Substitutions in an antibody Fv against a Micromonospora GntR-family regulatory protein

The target, a GntR-family regulatory protein from Micromonospora, or possibly one domain of it: MPRVSDRQRIAQDIRDKISSGEYAPGDKLPSLREMIAQYGVSAEPVRSALLILQAEGLIEGHQGKGTYVTPRPEHR

The starting Fv: VH: QVQLVQSGAEVKKPGASVKVSCKAFGYTFTSDQIHWVRQAPGQGLEWVGWIFPAKGKTRYAQKFQGRVTMTRDTSISTAYMELSRLRSDDTAVYYCARFVKTGSKGLDSWGQGTMVTVSS VL: DIQMTQSPSSVSASVGDRVTIACQASQYVSRYLNWYQQRPGKAPQLLIYAASNLHSGVPSRFSGSGSGTDFTLTINSLQPEDFATYYCQQIWGGVLTFGGGTKLEIK

Predicted starting complex, target first:
Amino acid sequence: MPRVSDRQRIAQDIRDKISSGEYAPGDKLPSLREMIAQYGVSAEPVRSALLILQAEGLIEGHQGKGTYVTPRPEHR
Amino acid sequence: QVQLVQSGAEVKKPGASVKVSCKAFGYTFTSDQIHWVRQAPGQGLEWVGWIFPAKGKTRYAQKFQGRVTMTRDTSISTAYMELSRLRSDDTAVYYCARFVKTGSKGLDSWGQGTMVTVSS
Amino acid sequence: DIQMTQSPSSVSASVGDRVTIACQASQYVSRYLNWYQQRPGKAPQLLIYAASNLHSGVPSRFSGSGSGTDFTLTINSLQPEDFATYYCQQIWGGVLTFGGGTKLEIK
Repeated sequence: MPRVSDRQRIAQDIRDKISSGEYAPGDKLPSLREMIAQYGVSAEPVRSALLILQAEGLIEGHQGKGTYVTPRPEHR
Repeated sequence: QVQLVQSGAEVKKPGASVKVSCKAFGYTFTSDQIHWVRQAPGQGLEWVGWIFPAKGKTRYAQKFQGRVTMTRDTSISTAYMELSRLRSDDTAVYYCARFVKTGSKGLDSWGQGTMVTVSS
Repeated sequence: DIQMTQSPSSVSASVGDRVTIACQASQYVSRYLNWYQQRPGKAPQLLIYAASNLHSGVPSRFSGSGSGTDFTLTINSLQPEDFATYYCQQIWGGVLTFGGGTKLEIK
């Protein structure tokens, strides 16, 4: 089995949840603290995964409000 | 080896309902969503919705809201799609398919299809 | 809803030809784009997932590319078994949309 870094594992898990709709467009992702607990890792792999997903256009940060799945432009 | 086996062809009159079954083999039924996709004769593919068997959560295409109900029986690894108030333009082959979340692969395994004919 | 536009709707080609099929999403879908092959009288089969990854058992003459809104499926050196209808599909956020299909016919 190929070794997968914690950041890659976390990023892929979030990508998969976005594709299935478990995380829907516009949903708020779990907080950094919640993700650390969920994945059983330190903060740095989580932050790294979030940066990857943001660069891919899948999530966006809203200052003071958290991290969100990129919303659908169309509404109504 | 993953396999989805659907119930047999149905002939219905306008206004009736139809319930199609999809029995899953070769994987853990509760681990992946089952999607339903239909195809009218000579036409393209149209997504109807999905059910996640573990909790029974559903999502339906807006076009089918209010007319479609998706259910499952986890004890027999079977998903169901019921479409009510049938019209002639509901005539189609209805497929079930497994959505593989891991790697975001999507609809990797499909049932054989169930022809539903709605005619007076 | 995200709409998927395929072009061309049909194409005639010969064995050995190279064919390119285009798919355009009405909105950004990242790489959440799949391709399916459907032979007459059969269920669709997954061909390519995540824009460019070949599904298990798919011959290397098939390739996919693109990201965002513009995607292509390319078939190099067509074989007799490749004459079928091809569909793109977006899978962004648990709401799936198929393109209208491209029928590939023998010339």

The site centers on a helical stretch of the target from R15 to S20 and the loop after it, flanked by E56 to L58 and a loop carrying R72 and P73. Binder residues are marked VH or VL, and unmarked residues belong to the target. Numbering runs sequentially along each chain. All structures and binding effects here are computed predictions, not measurements. Each trial modifies the incumbent, the best design so far, and is compared with it.

VH K101 lies against D16 and S20 and forms a salt bridge with E22, while VL Q27 rests on P73. If we introduce VH K101H/VL Q27K, does predicted binding go down?

Yes, it drops sharply, and the starting design stays. The variant cannot be placed reliably on the target. Histidine is shorter than lysine and mostly neutral, so loss of the salt bridge is plausible, though the VL substitution may contribute.

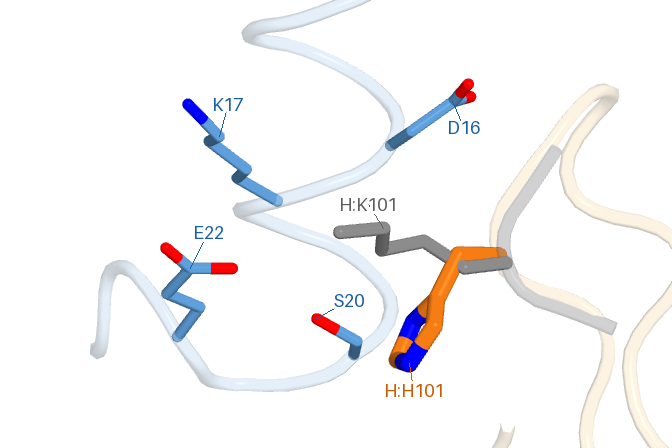
VH K101H is overlaid on the incumbent's pose near D16, S20 and E22, with the old side chain gray, the new one orange and target residues blue. Throughout, dashed lines are the polar contacts of just the one model drawn; the text goes by what most predictions agree on, which may be fewer bonds.

VL W92, in CDR-L3, leans on L58. Is VL W92F likely to make the binder stickier?

Yes, it is predicted to be stickier, and it becomes the incumbent. The phenylalanine meets I18 and R72, and its backbone hydrogen-bonds to R72. The smaller ring probably fits where the indole cannot.

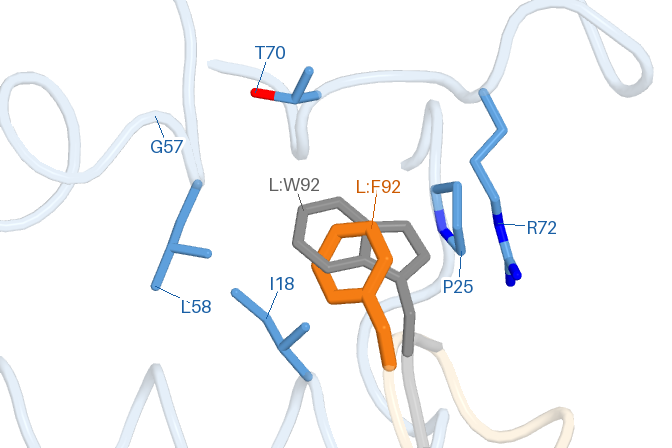
VL W92F is shown with I18, L58 and R72.

VH K101 still pairs with E22, whereas VH K105 has no lasting contact with the target. How does binding shift, if at all, with VH K101R/K105V?

The prediction shifts far downward, and no dependable pose emerges. Arginine preserves the charge at VH 101, so lysine's shape may matter there. Alternatively, the valine may disturb CDR-H3 or remove a useful charge.

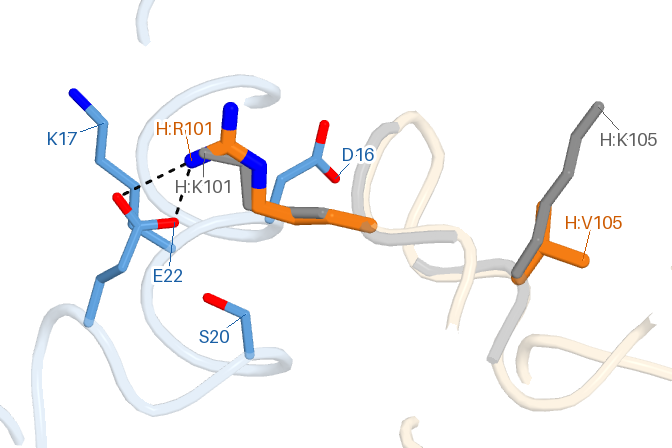
VH K101R/K105V is shown with D16, K17, S20 and E22.

VH T102 only grazes D16, and VL F92 sits against I18 and R72. Does binding fall with VH T102F/VL F92L?

Yes, it is predicted to fall steeply, and the new contacts are uncertain. Leucine may fail to replace the flat ring, or the bulk added at VH 102 may crowd its loop.

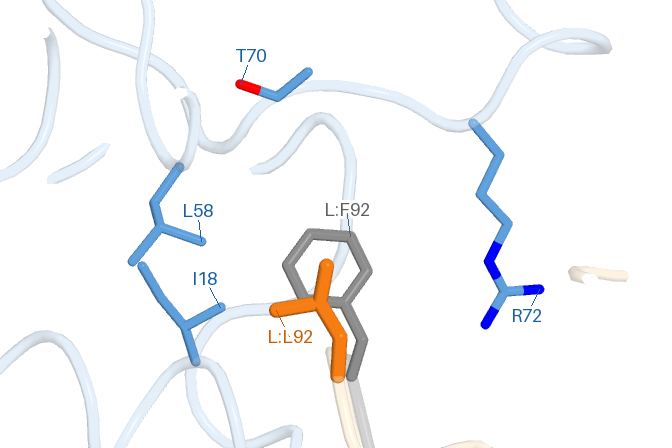
VL F92L is shown with I18, L58, T70 and R72.

VH F99 covers S19 and S20. Is VH F99S likely to tighten the grip?

No, the expected grip is much weaker, and the model finds no convincing placement. This substitution comes alone, so the loss belongs to it. Serine probably leaves a gap where the ring meets the helix and supports CDR-H3.

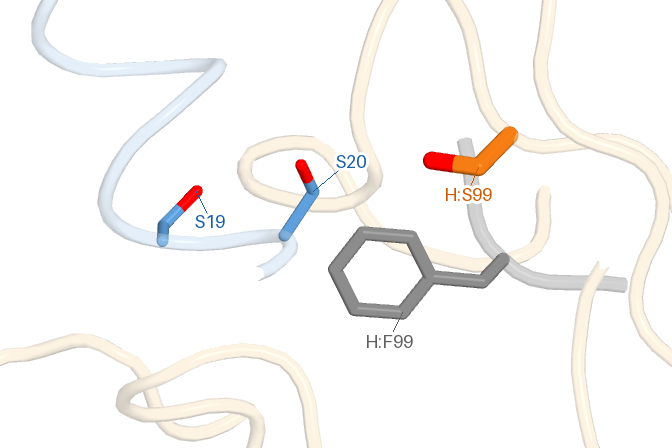
VH F99S is shown with S19 and S20.

VL Y32 touches R15, I18, S19 and L58 and hydrogen-bonds to the R15 backbone, while VH F99 remains against S19 and S20. Which way, if any, does binding move with VH F99P/VL Y32F?

Predicted binding moves down, so neither substitution is kept. The proline makes no stable contact, and VL F32 loses R15. VH K101 loses S20 and its salt bridge, and VH S104 loses its backbone bond to D16, although VH G103 gains a bond to S19 and VH K105 reaches D16. These changes along CDR-H3 suggest that proline reshapes the loop.

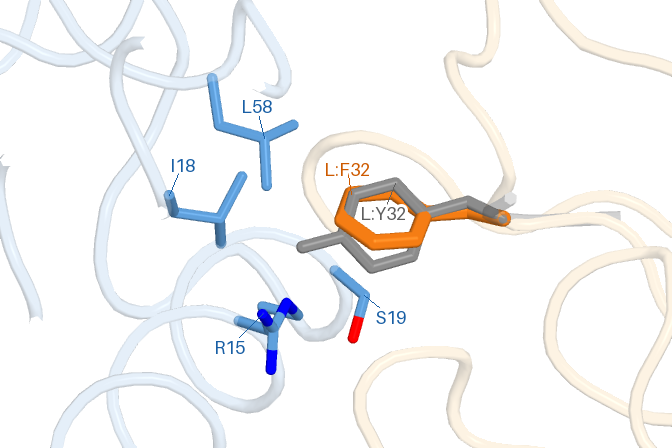
VL Y32F is shown with R15, I18, S19 and L58.

The incumbent still has VH T102 brushing D16 and VL Y32 bonded to the R15 backbone. If we introduce VH T102K/VL Y32F, does binding go down?

No, it goes up in the prediction, and both substitutions join the incumbent. VH K102 also just brushes D16. VL F32 gives up the hydrogen bond but keeps its packing partners, VL F92 gains L58, and VH F99 loses S19. The hydroxyl seems dispensable, and lysine may suit the nearby acidic D16, but the credit cannot be divided.

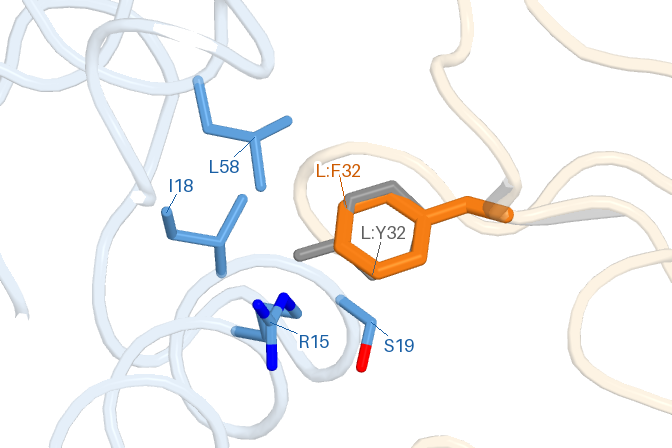
VL Y32F is shown beside R15, I18, S19 and L58.

VH Q33 hydrogen-bonds to the S20 backbone, and VL F32 nestles among R15, I18, S19 and L58. Is VH Q33K/VL F32Y likely to be stickier?

No, it is predicted to be less sticky. Yet the lysine keeps the S20 bond, the tyrosine restores the R15 bond, and VH F99 regains S19. The contacts do not explain the decline, though stripping water from a charge or a hydroxyl could carry a cost.

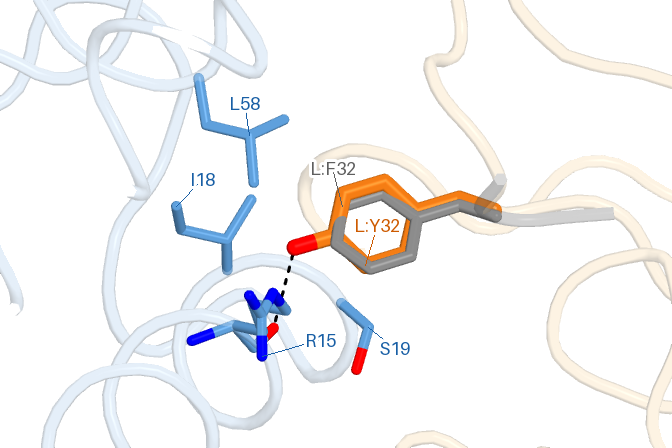
VL F32Y is shown with R15, I18, S19 and L58.

VH R59, in CDR-H2, makes only glancing contact with G21. What happens to binding with VH R59Y?

Computed binding falls a long way, with no trustworthy pose. So faint a contact does not account for this. Arginine may support neighboring binder loops, or the rigid ring may not fit.

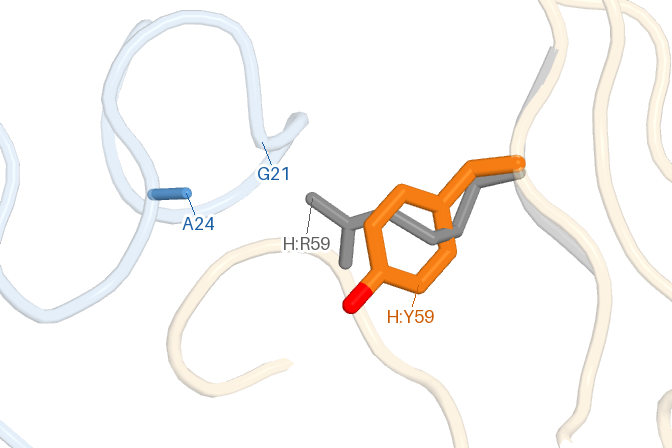
VH R59Y is overlaid on the incumbent's pose near G21 and A24.

VL Y28 lies on E56 and G57 and bonds to the E56 backbone, while VL I91 presses on S19. Does VL Y28R/I91Q lower binding?

No, predicted binding rises, and this variant becomes the incumbent. VL R28 hardly reaches E56, VL Q91 hydrogen-bonds to S19, and VL F92 adds V69. A polar partner for the serine may help, as may a positive charge near E56, but neither is tested alone.

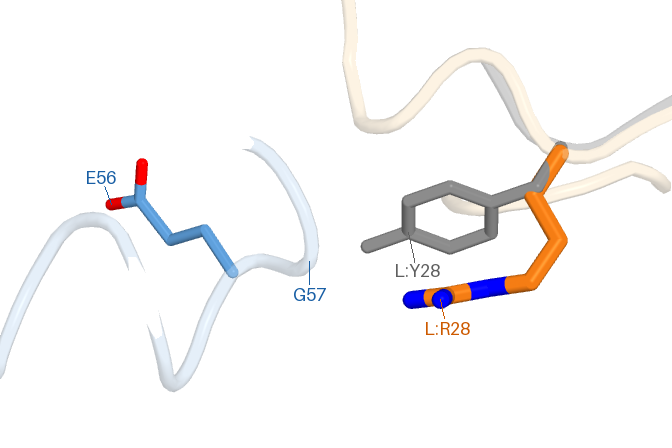
VL Y28R is shown with E56 and G57.

VL G94 and S19 share a hydrogen bond between their backbones. Is VL G94V likely to strengthen the hold?

No, the modelled hold is far weaker, and the binder's position becomes uncertain. This close approach probably needs glycine's small size, or backbone angles that branched valine adopts poorly.

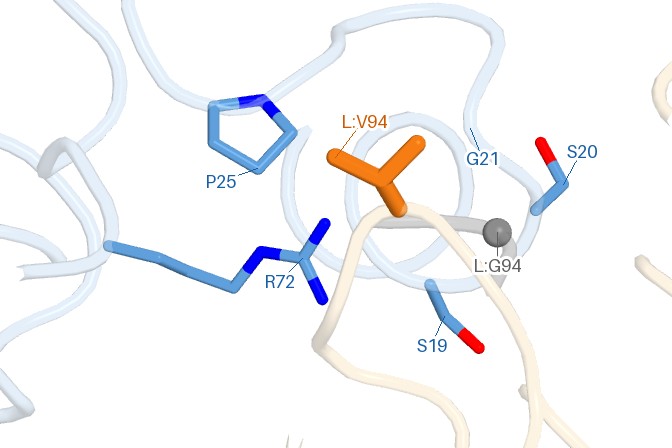
VL G94V is overlaid on the incumbent's pose near S19, S20, G21, P25 and R72.

VL S30 touches L58. How does binding shift, if at all, with VL S30H?

The prediction stays about the same, so the incumbent remains. Histidine bonds to the E56 backbone and contacts G57 and L58, but VL F92 loses L58 and V69. The gains and losses may cancel.

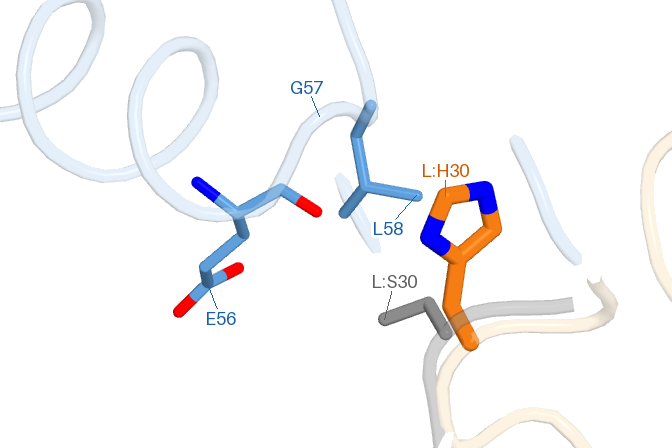
VL S30H is shown with E56, G57 and L58.

VH S104 hydrogen-bonds to D16 through both backbone and side chain, and VL S30 still touches L58. If we introduce VH S104Y/VL S30Y, does binding drop?

Yes, it is predicted to drop. VH Y104 lies against R15 and S19 without the D16 bonds. VL Y30 contacts G57 and L58 and bonds to the G57 backbone, while VL F92 trades L58 for a backbone bond to R72. Losing the bonds to D16 is a likely cost, though either tyrosine could be responsible.

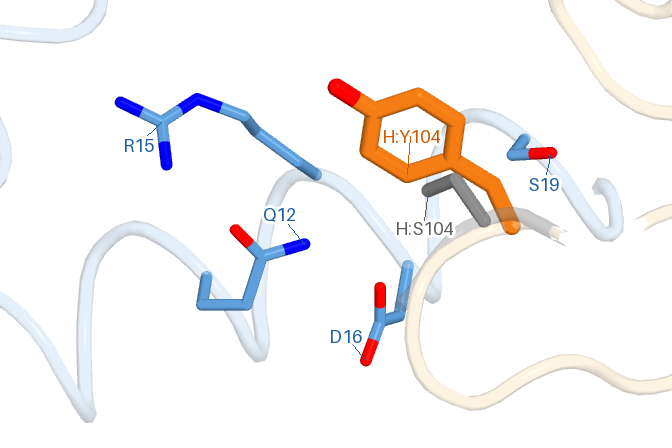
VH S104Y is shown with Q12, R15, D16 and S19.

VL F32 spans R15, I18, S19 and L58. Is VL F32V likely to make the binder stickier?

No, it is predicted to be far less sticky. Valine keeps R15 and S19 but misses I18 and L58, and a new bond from VL R28 to the A55 backbone does not compensate. The position appears to need a ring's reach as well as hydrophobicity.

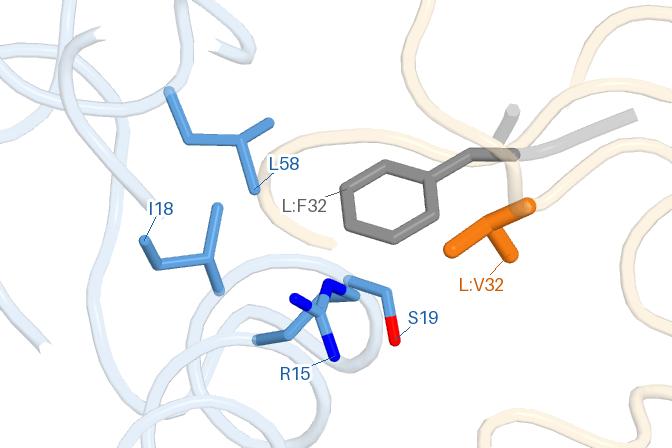
VL F32V is shown with R15, I18, S19 and L58.

VL G93 bonds backbone to backbone with I18, and VL V95 rests against R72. Where does VL G93W/V95Y take binding?

Predicted binding goes down, and the incumbent stands. Both interactions survive, the tryptophan adds P25, P71, R72 and P73, and VL Q91 gains a backbone bond to S19. However, VL F92 loses P25 and V69, so the added bulk may displace a better-seated ring.

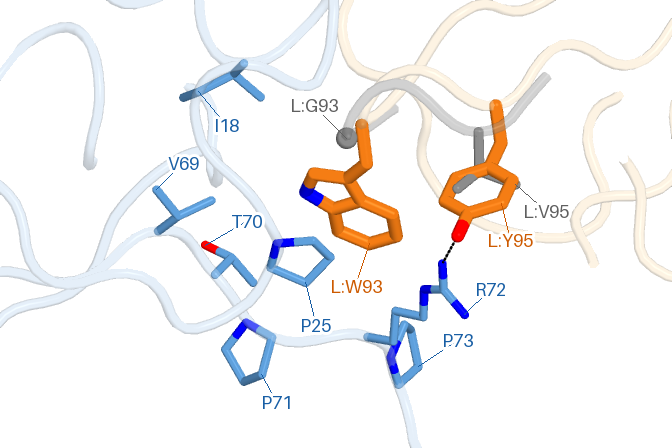
VL G93W/V95Y is shown with I18, P25, V69, P71, R72 and P73.

The best design overall carries VH T102K and VL Y28R/Y32F/I91Q/W92F. It is predicted to bind far better than the start, with moderate confidence in the modelled interface.

Its sequence: VH: QVQLVQSGAEVKKPGASVKVSCKAFGYTFTSDQIHWVRQAPGQGLEWVGWIFPAKGKTRYAQKFQGRVTMTRDTSISTAYMELSRLRSDDTAVYYCARFVKKGSKGLDSWGQGTMVTVSS VL: DIQMTQSPSSVSASVGDRVTIACQASQRVSRFLNWYQQRPGKAPQLLIYAASNLHSGVPSRFSGSGSGTDFTLTINSLQPEDFATYYCQQQFGGVLTFGGGTKLEIK

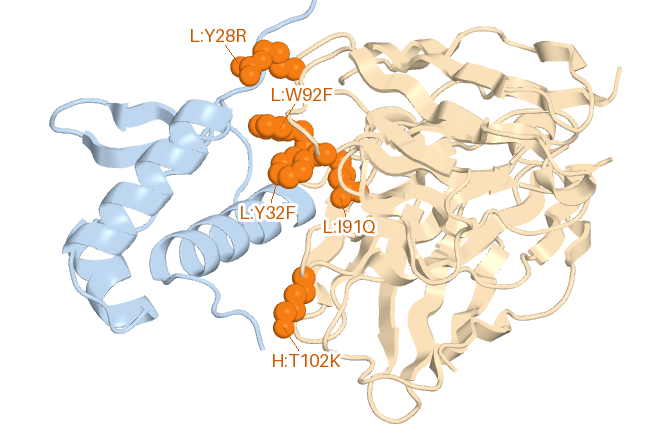
The final complex is shown with the target pale blue, the binder pale orange and the side chains that differ from the start as orange spheres.

The predictions favor a binder that covers I18 and L58 with aromatic rings and meets the helix with hydrogen bonds. In VL, that means phenylalanine at 32 and 92, with glycine at 93 and 94 where the backbones pair. In VH, it means Q33 and F99 at S20, K101 bridging to E22, and G103 and S104 bonding to D16, with VH R59 retained. VL Q91, VL R28 and VH K102 belong to the favored design, though they, like VL F32, improve it only as members of pairs.

The predictions disfavor small replacements for the rings at VH 99 and VL 32, valine at VL 94 and tyrosine at VH 59. Paired substitutions suggest, less firmly, preserving VH K101 and VH S104 and avoiding extra bulk around VL F92, even when it adds contacts.